The surface this nanobody covers on its target, a DUF3846 domain-containing protein from Muribaculaceae, centres on one face of a helix. It takes in the loops on either side, a nearby strand and the start of the chain.

Target sequence: MKLLPDKAYLIKENGEICQIKPGNGTDFVLEEVQWYVAGFIEVVRLNNQQIMIVDEEGKFNKGHNVFATAIADLNNAIRGNDYIAGDAVICPSAMFR

Starting nanobody: EVQLVESGGGLVQPGGSLTLSCAASGFTYLAIDFAWYRQAPGKKRELVAYIRRRGGTNYMKSVKGRFTISRDNAKNSVYLQMNSLRAEDTAVYYCAAIDFRERAIYWGQGTLVTVSS

The two are predicted to dock like this:
Amino acid sequence: MKLLPDKAYLIKENGEICQIKPGNGTDFVLEEVQWYVAGFIEVVRLNNQQIMIVDEEGKFNKGHNVFATAIADLNNAIRGNDYIAGDAVICPSAMFR
Amino acid sequence: EVQLVESGGGLVQPGGSLTLSCAASGFTYLAIDFAWYRQAPGKKRELVAYIRRRGGTNYMKSVKGRFTISRDNAKNSVYLQMNSLRAEDTAVYYCAAIDFRERAIYWGQGTLVTVSS
């Protein structure tokens, strides 16, 4: 599955990828993204147009997200052997204010 | 067309060993990461191990010290050496390839591992 830059995706820890949309049609509200990542959020800036939303404490109690880690690594948003844990949301920056 | 072909699954007694193989083809370049996932009946699929294109590895806690992931970049192949097998390792094992440039994930069809007396 290829990810499109203007769409939002839930990238699950088990390798499943789902296209998602904000409930209001324009932007995700905080509770919505907290539900997706199952925790309090951290925003990882990927580039000028895209962000990744992750659980800020996911490394303590969740497994490695291989695809999310690969995307973050490709964008130089993480370094070395750092990684993304748990389910992650990738979306355009405009979809989360 | 990208294809992943797993092999090496089968029936084995507890304490035994198996080596799983995954051959990848159809990529336009060789900058890929590999992972092994497994899914036991009635359970969610879970990551078992992964290996980055530059060799970094990671394992789930229950398999550390028993399983070893490795890769042969010349053949675009990944392997999972499974030692000291237990009944709870019984599952369908799936190979996945993560293509950085295409931003895509690809899956094999799976190979069954049964650990039983």
């Amino acid at each position: 599955m290829k990810l499109l830059p203007d769409k939002a995706y839930l990238i699950k820890e088990n390798g499943e990828i789902c296209q998602i949309k904000p409930g209001n049609g324009t932007d995700f509200v905080l509770e919505e993204v907290q539900w997706y990542v199952a925790g309090f959020i951290e925003v990882v800036r990927l580039n000028n147009q895209q962000i990744m939303i992750v659980d800020e404490e996911g490394k303590f109690n969740k497994g490695h997200n291989v695809f999310a880690t690969a995307i973050a690594d490709l964008n130089n948003a993480i370094r070395g052997n750092d990684y993304i844990a748990g389910d992650a949301v990738i979306c355009p920056s405009a979809m989360f204010r | 067309e990208v294809q992943l072909v797993e092999s090496g699954g089968g029936l084995v007694q507890p304490g035994g060993s198996l080596t799983l193989s995954c051959a990848a083809s159809g990529f336009t370049y060789l900058a890929i990461d590999f992972a092994w996932y497994r899914q036991a009946p009635g359970k969610k699929r879970e990551l078992v191990a992964y290996i980055r294109r530059r060799g970094g590895t990671n394992y789930m806690k229950s398999v550390k010290g028993r399983f070893t992931i490795s890769r042969d970049n010349a053949k675009n192949s990944v392997y999972l050496q499974m030692n000291s097998l237990r009944a709870e390792d019984t599952a369908v094992y799936y190979c996945a390839a993560i293509d950085f440039r295409e931003r895509a994930i690809y899956w094999g069809q799976g190979t069954l591992v049964t650990v039983s007396s």

Every structure and every effect on binding described here is predicted by computer, not measured. Each candidate is made from and compared with the template, the best design so far.

At the outset, the binder's CDR3 runs along target residues M1 to L3 and covers V66, F67 and A70 on the helix. CDR2 reaches the target's H64, D73, G80 and D82, while framework residues meet its N14, G15, H64 and V66.

What happens with Y to M at position 50 in CDR2, together with R to H at position 103 in CDR3?

The pair is predicted to be strongly deleterious. In the template, Y50 hydrogen-bonds to target H64 and rests against H64 and V66, while R103 pairs its backbone with that of target L3. The candidate cannot be placed reliably on the target, and neither substitution can be singled out.

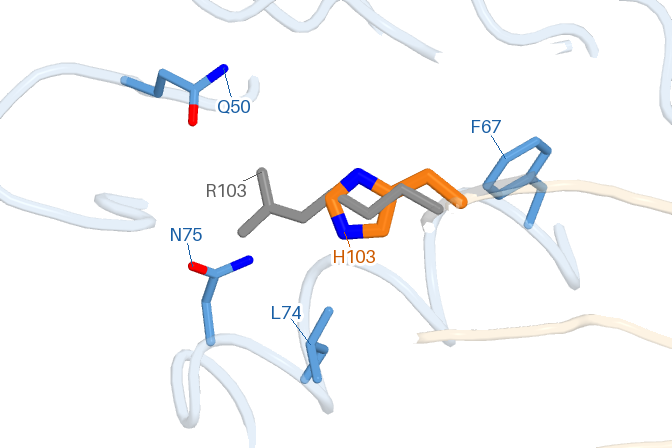
R to H at position 103, with the old side chain gray, the new one orange, and target Q50, F67, L74 and N75 blue. These views use one predicted model apiece and draw its polar contacts as dashes; the text goes by what most predictions agree on, which may be fewer bonds.

How does CDR3 take E to R at position 102 and I to Y at position 105?

This is expected to hurt. E102 forms a salt bridge with target K2, whereas arginine only grazes that lysine, plausibly because like charges repel. Y105 lies against target M1, I17 and F67 but lacks the isoleucine's backbone hydrogen bond to M1. Either loss could matter.

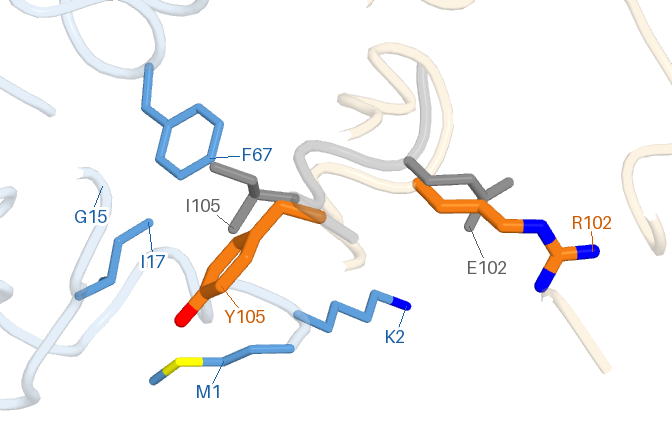
I to Y at position 105 and E to R at position 102, with target M1, K2, I17 and F67.

What about R to Y at position 52 in CDR2, with A to T at position 104 in CDR3?

By the model, this candidate is far less likely to bind. The template's R52 donates hydrogen bonds to the backbone of target G80 and D82, and A104 sits against target K2. No dependable arrangement emerges to show what their replacements do.

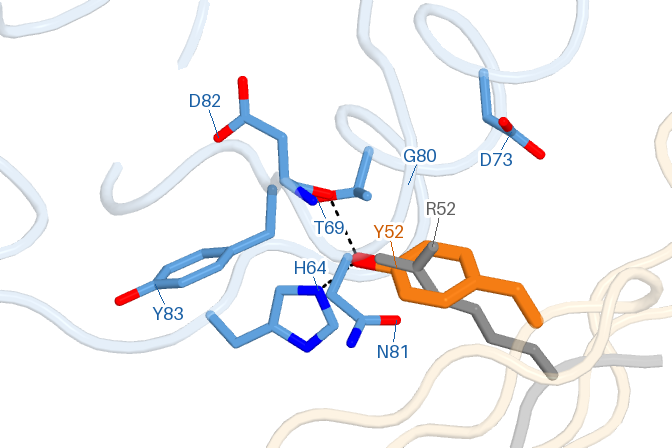
R to Y at position 52, with target D73, G80, N81 and D82.

What follows from A to I at position 35 in CDR1 and Y to S at position 50?

They are expected to hurt badly. Both original residues touch target V66. Isoleucine might crowd that spot, and serine is probably too short to replace the tyrosine ring, but the complex is too uncertain to confirm either idea.

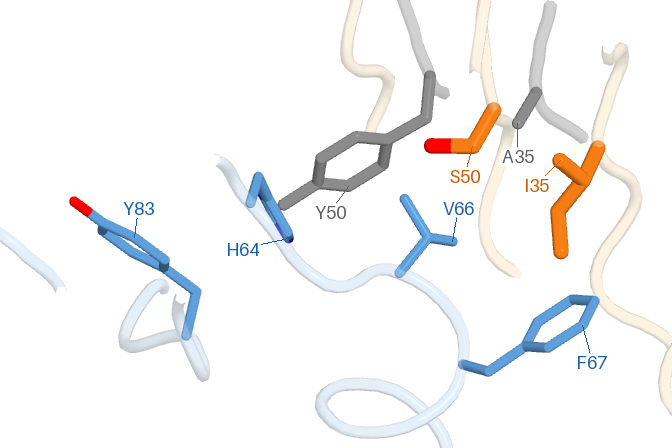
Y to S at position 50 and A to I at position 35, with target H64, V66, F67 and Y83.

What does A to P at position 104 do by itself?

It is predicted to be highly deleterious, and no trustworthy bound structure results. The alanine lies between binder residues 103 and 105, whose backbones bond to target L3 and M1. Proline restricts the backbone and lacks an amide hydrogen, so it may distort this strand-like pairing.

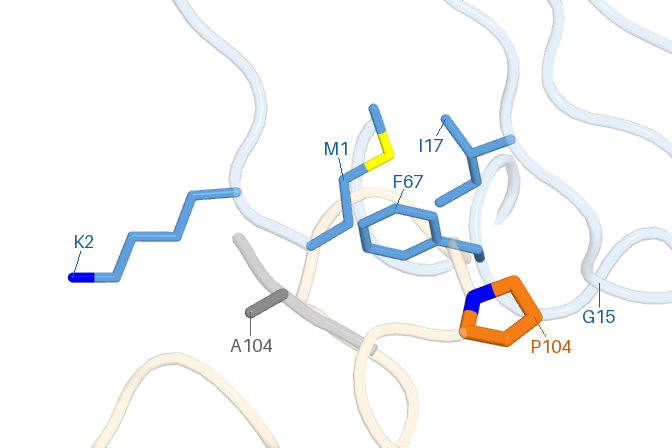
A to P at position 104, laid onto the template's pose beside target M1, K2 and F67.

How does R to H at position 52 fare alongside F to V at position 100 in CDR3?

The combination is expected to help, and it becomes the template. V100 keeps the phenylalanine's contact with target A70 and adds L74, suggesting that a compact nonpolar group suits this side of the helix. H52 gives up the bonds to target G80 and D82 and only brushes D73.

Elsewhere, binder R103 settles against target L3 and I71, and I105 against target I17, although Y50 loses its hydrogen bond to target H64. Closer CDR3 packing may outweigh the losses, but the two substitutions' shares cannot be separated.

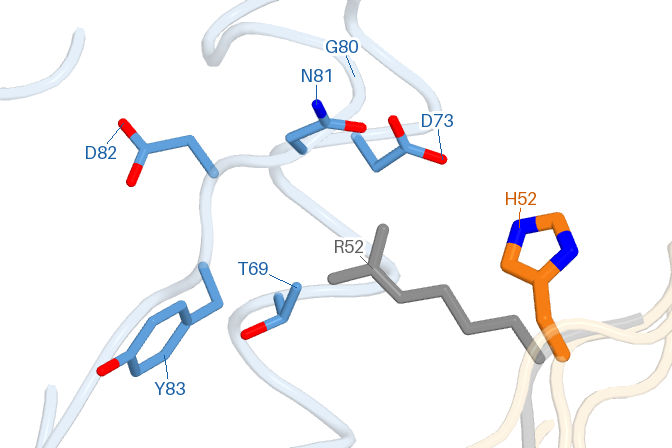
R to H at position 52, with target T69, D73, G80 and D82.

What comes of I to Y at position 98 in CDR3?

The model makes this candidate less likely to bind. I98 covers target V66 and F67, while tyrosine leaves V66 and lies across F67, A70 and I71. Binder E102 loses its close fit with target K2, and R103 its packing with target L3 and hydrogen bond to Q50. The larger ring seems to displace the rest of the loop.

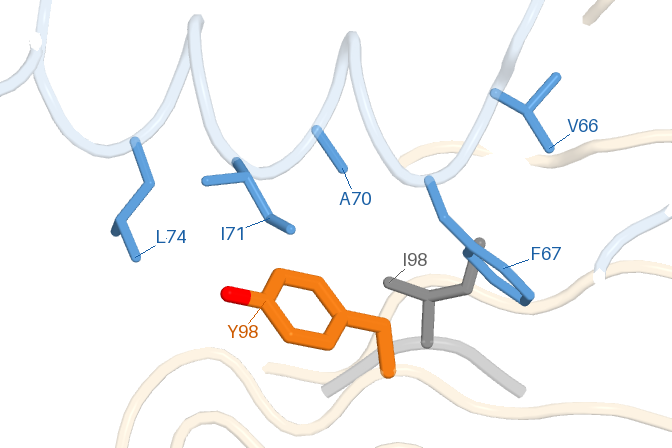
I to Y at position 98, with target V66, F67, A70 and I71.

And D to G at position 33 in CDR1, combined with Y to M at position 50?

The predicted effect is severely deleterious. D33 only skims target A70, whereas Y50 leans on target H64 and V66. Losing the ring is a plausible cause, but glycine could also loosen CDR1, and there is no reliable structure to decide between them.

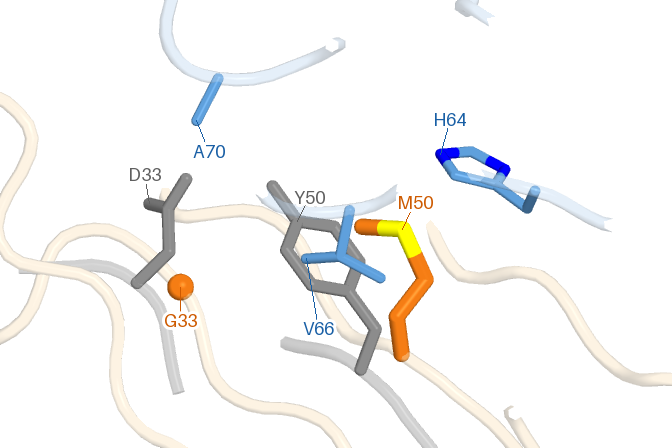
Y to M at position 50 and D to G at position 33, with target H64, V66 and A70.

What is the effect of I to G at position 98?

It is expected to hurt greatly. Glycine removes the side chain that covers target V66 and F67, and the model finds no convincing placement. Taken with the tyrosine result, this suggests that the hydrophobic patch needs filling by a side chain of moderate size.

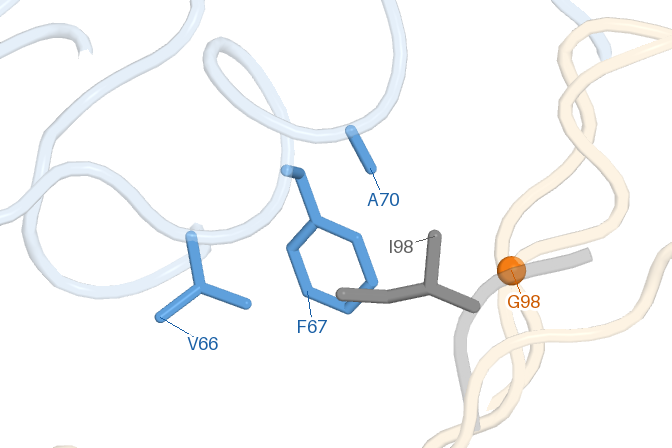
I to G at position 98, with target V66, F67 and A70.

What if H to R at position 52 accompanies R to W at position 103?

This pair is predicted to be beneficial, and both substitutions pass into the template. W103 keeps the backbone bond to target L3 and the contacts with L3 and I71. It also lies against target L46 and Q50, replacing the arginine's hydrogen bond to Q50. The restored R52 only lightly meets target T69 and D73, while Y50 regains its hydrogen bond to target H64. A broad indole on a largely nonpolar patch is an attractive explanation, though this candidate does not isolate it.

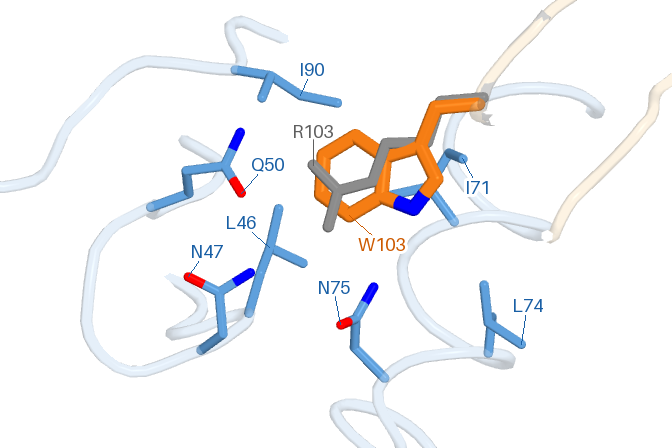
R to W at position 103, with target L46, Q50, I71 and L74.

Where do W to K at position 103 and A to L at position 104 lead?

Binding becomes much less likely, by the model. Lysine gives up all of the tryptophan's contacts and touches target F67 instead. L104 reaches target M1 as well as K2, but neighbouring I105 loses its backbone bond to M1 and its contact with F67. The pairing with the start of the target chain thus comes apart on both sides of position 104.

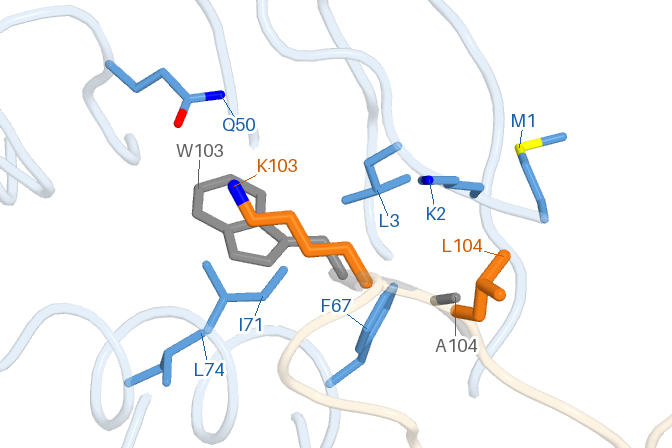
W to K at position 103 and A to L at position 104, with target M1, K2, L3, F67 and I71.

How does G to I at position 56 in CDR2 turn out?

It is expected to help, and this candidate is the new template. Glycine has no lasting contact with the target, while isoleucine just reaches its loop residues G80 and N81. Binder A35 also returns to target V66. The side chain may steady CDR2, but such light contacts do not fully explain the gain.

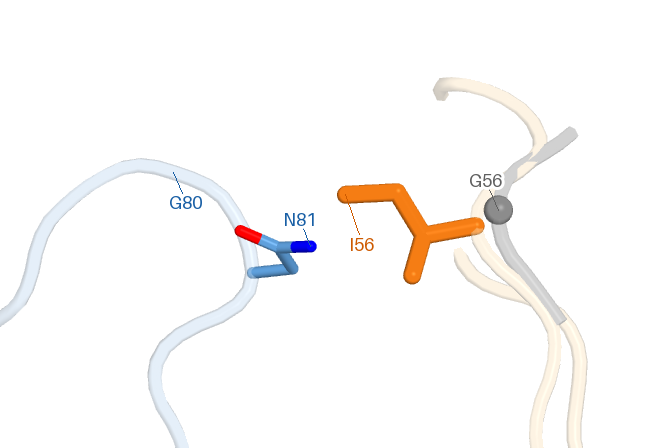
G to I at position 56, with target G80 and N81.

What does Y to R at position 50 bring?

The substitution is predicted to be deleterious. Arginine still touches target V66 but loses both the packing and the hydrogen bond with H64. Binder R52, which in this template again bonds to the backbone of target G80 and D82, switches to a salt bridge with D73, and A35 leaves target V66. A flexible, charged chain appears to be a poor stand-in for the flat ring.

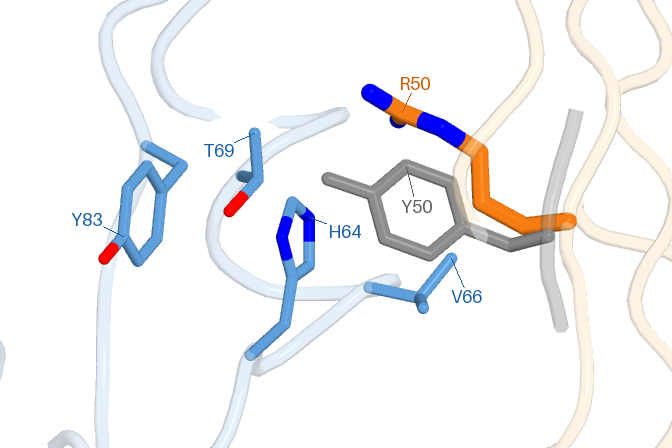
Y to R at position 50, with target H64, V66, T69 and Y83.

What results from R to N at position 53 in CDR2 plus A to Y at position 104?

Together they are expected to hurt a great deal. The short, neutral asparagine loses the salt bridge to target D73, although binder R52 forms one instead. Y104 contacts target M1 and K2 and hydrogen-bonds to the M1 backbone, yet binder W103 and I105 both lose their own backbone bonds. Either disruption could contribute.

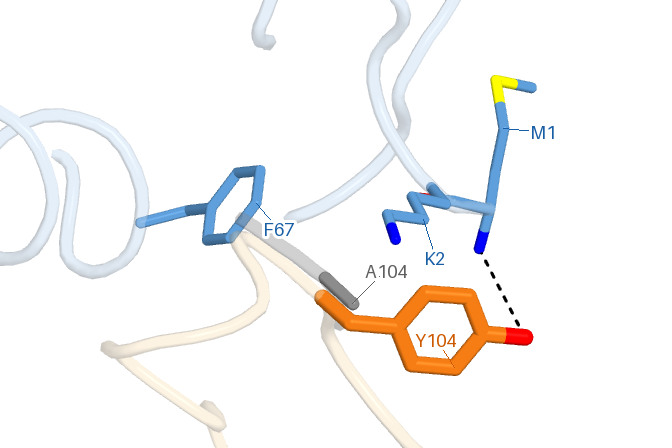
A to Y at position 104, with target M1, K2 and F67.

How does W to F at position 103 compare with the template?

According to the model, it is far less likely to bind. Phenylalanine preserves the backbone bond and packing with target L3 but no longer reaches L46, Q50 or I71. Since this is the only substitution, it suggests that an aromatic ring is not enough and that the reach of the indole matters.

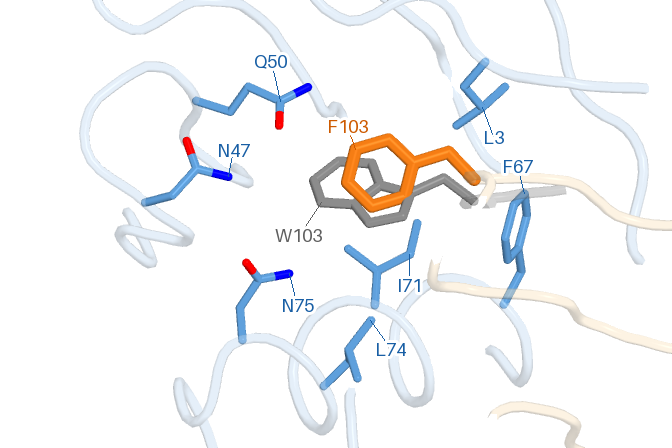
W to F at position 103, with target L3, Q50, F67 and I71.

What about Y to F at position 50 with A to V at position 104?

This candidate's substitutions are predicted to be strongly deleterious. F50 stays against target H64 and V66 but has no hydroxyl for the hydrogen bond, while V104 adds contact with target M1. Binder R52 trades target G80 and D82 for D73, and A35 slips off target V66. The missing hydroxyl, the branched valine or both may be responsible.

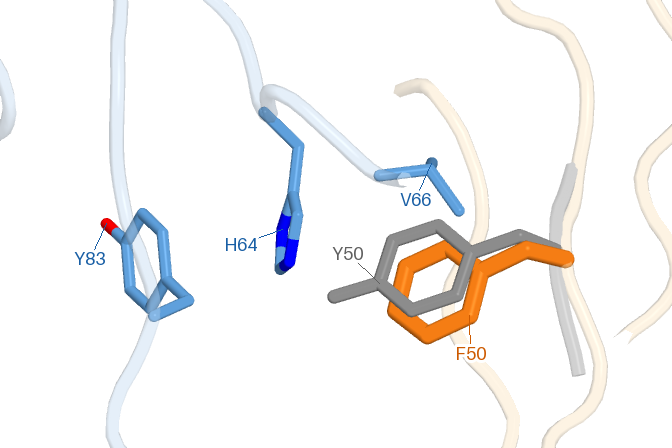
Y to F at position 50, with target H64, V66 and Y83.

What happens with I to V at position 56?

It is predicted to be neutral, so the template keeps isoleucine. Valine rests against target N81, where isoleucine skims G80 and N81. Both are branched and nonpolar, and the extra carbon seems to matter little at this edge of the interface.

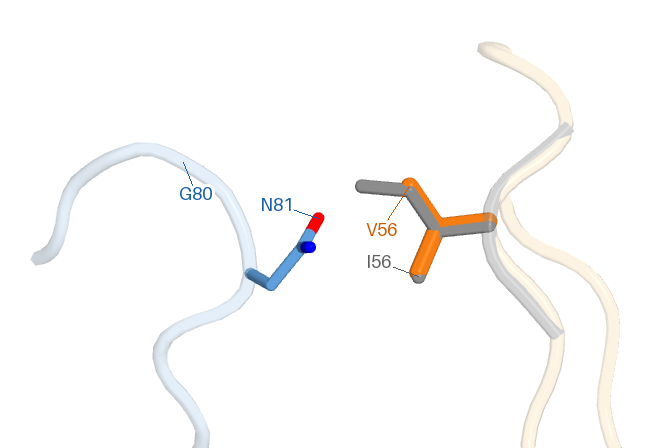
I to V at position 56, with target G80 and N81.

The best design overall carries G to I at position 56, F to V at position 100 and R to W at position 103, with position 52 back at arginine. By the model it is far more likely to bind than the start, and its interface is predicted with confidence.

Its sequence: EVQLVESGGGLVQPGGSLTLSCAASGFTYLAIDFAWYRQAPGKKRELVAYIRRRGITNYMKSVKGRFTISRDNAKNSVYLQMNSLRAEDTAVYYCAAIDVREWAIYWGQGTLVTVSS

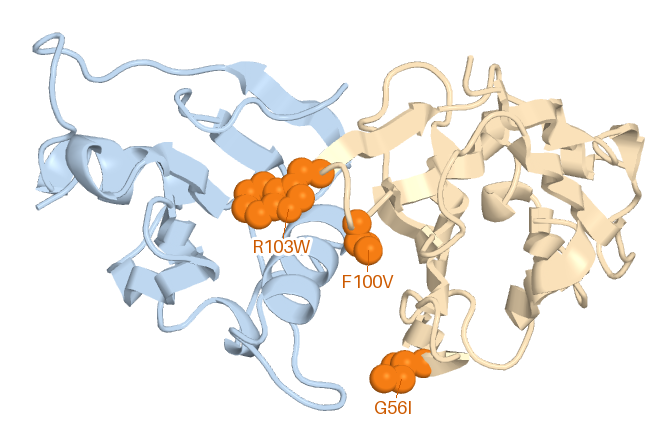
The whole final complex, with the target pale blue, the binder pale orange and the side chains that differ from the start as orange spheres.

What, then, does this target want from a binder?

The predictions favor a CDR3 whose backbone pairs with target L3 and M1 through positions 103 and 105. Tryptophan at 103 spans target L3, L46, Q50 and I71, and glutamate at 102 complements target K2. Over the helix, the preferred design has medium-sized aliphatic residues: I98, V100 and I105. Alanine is the safest choice at 104, since every candidate replacing it is expected to hurt badly, though only proline is tested alone.

In CDR2, the predictions favor tyrosine at 50 against target H64 and V66, and isoleucine or valine at 56. Arginines at 52 and 53 serve the target's G80 and D82 backbone and its D73 side chain, respectively, although their separate worth is untested.

They argue most directly against glycine or tyrosine at 98, phenylalanine in place of W103, proline at 104 and arginine at 50. More broadly, they disfavor new side-chain contacts that come at the expense of the backbone pairing with the start of the target chain.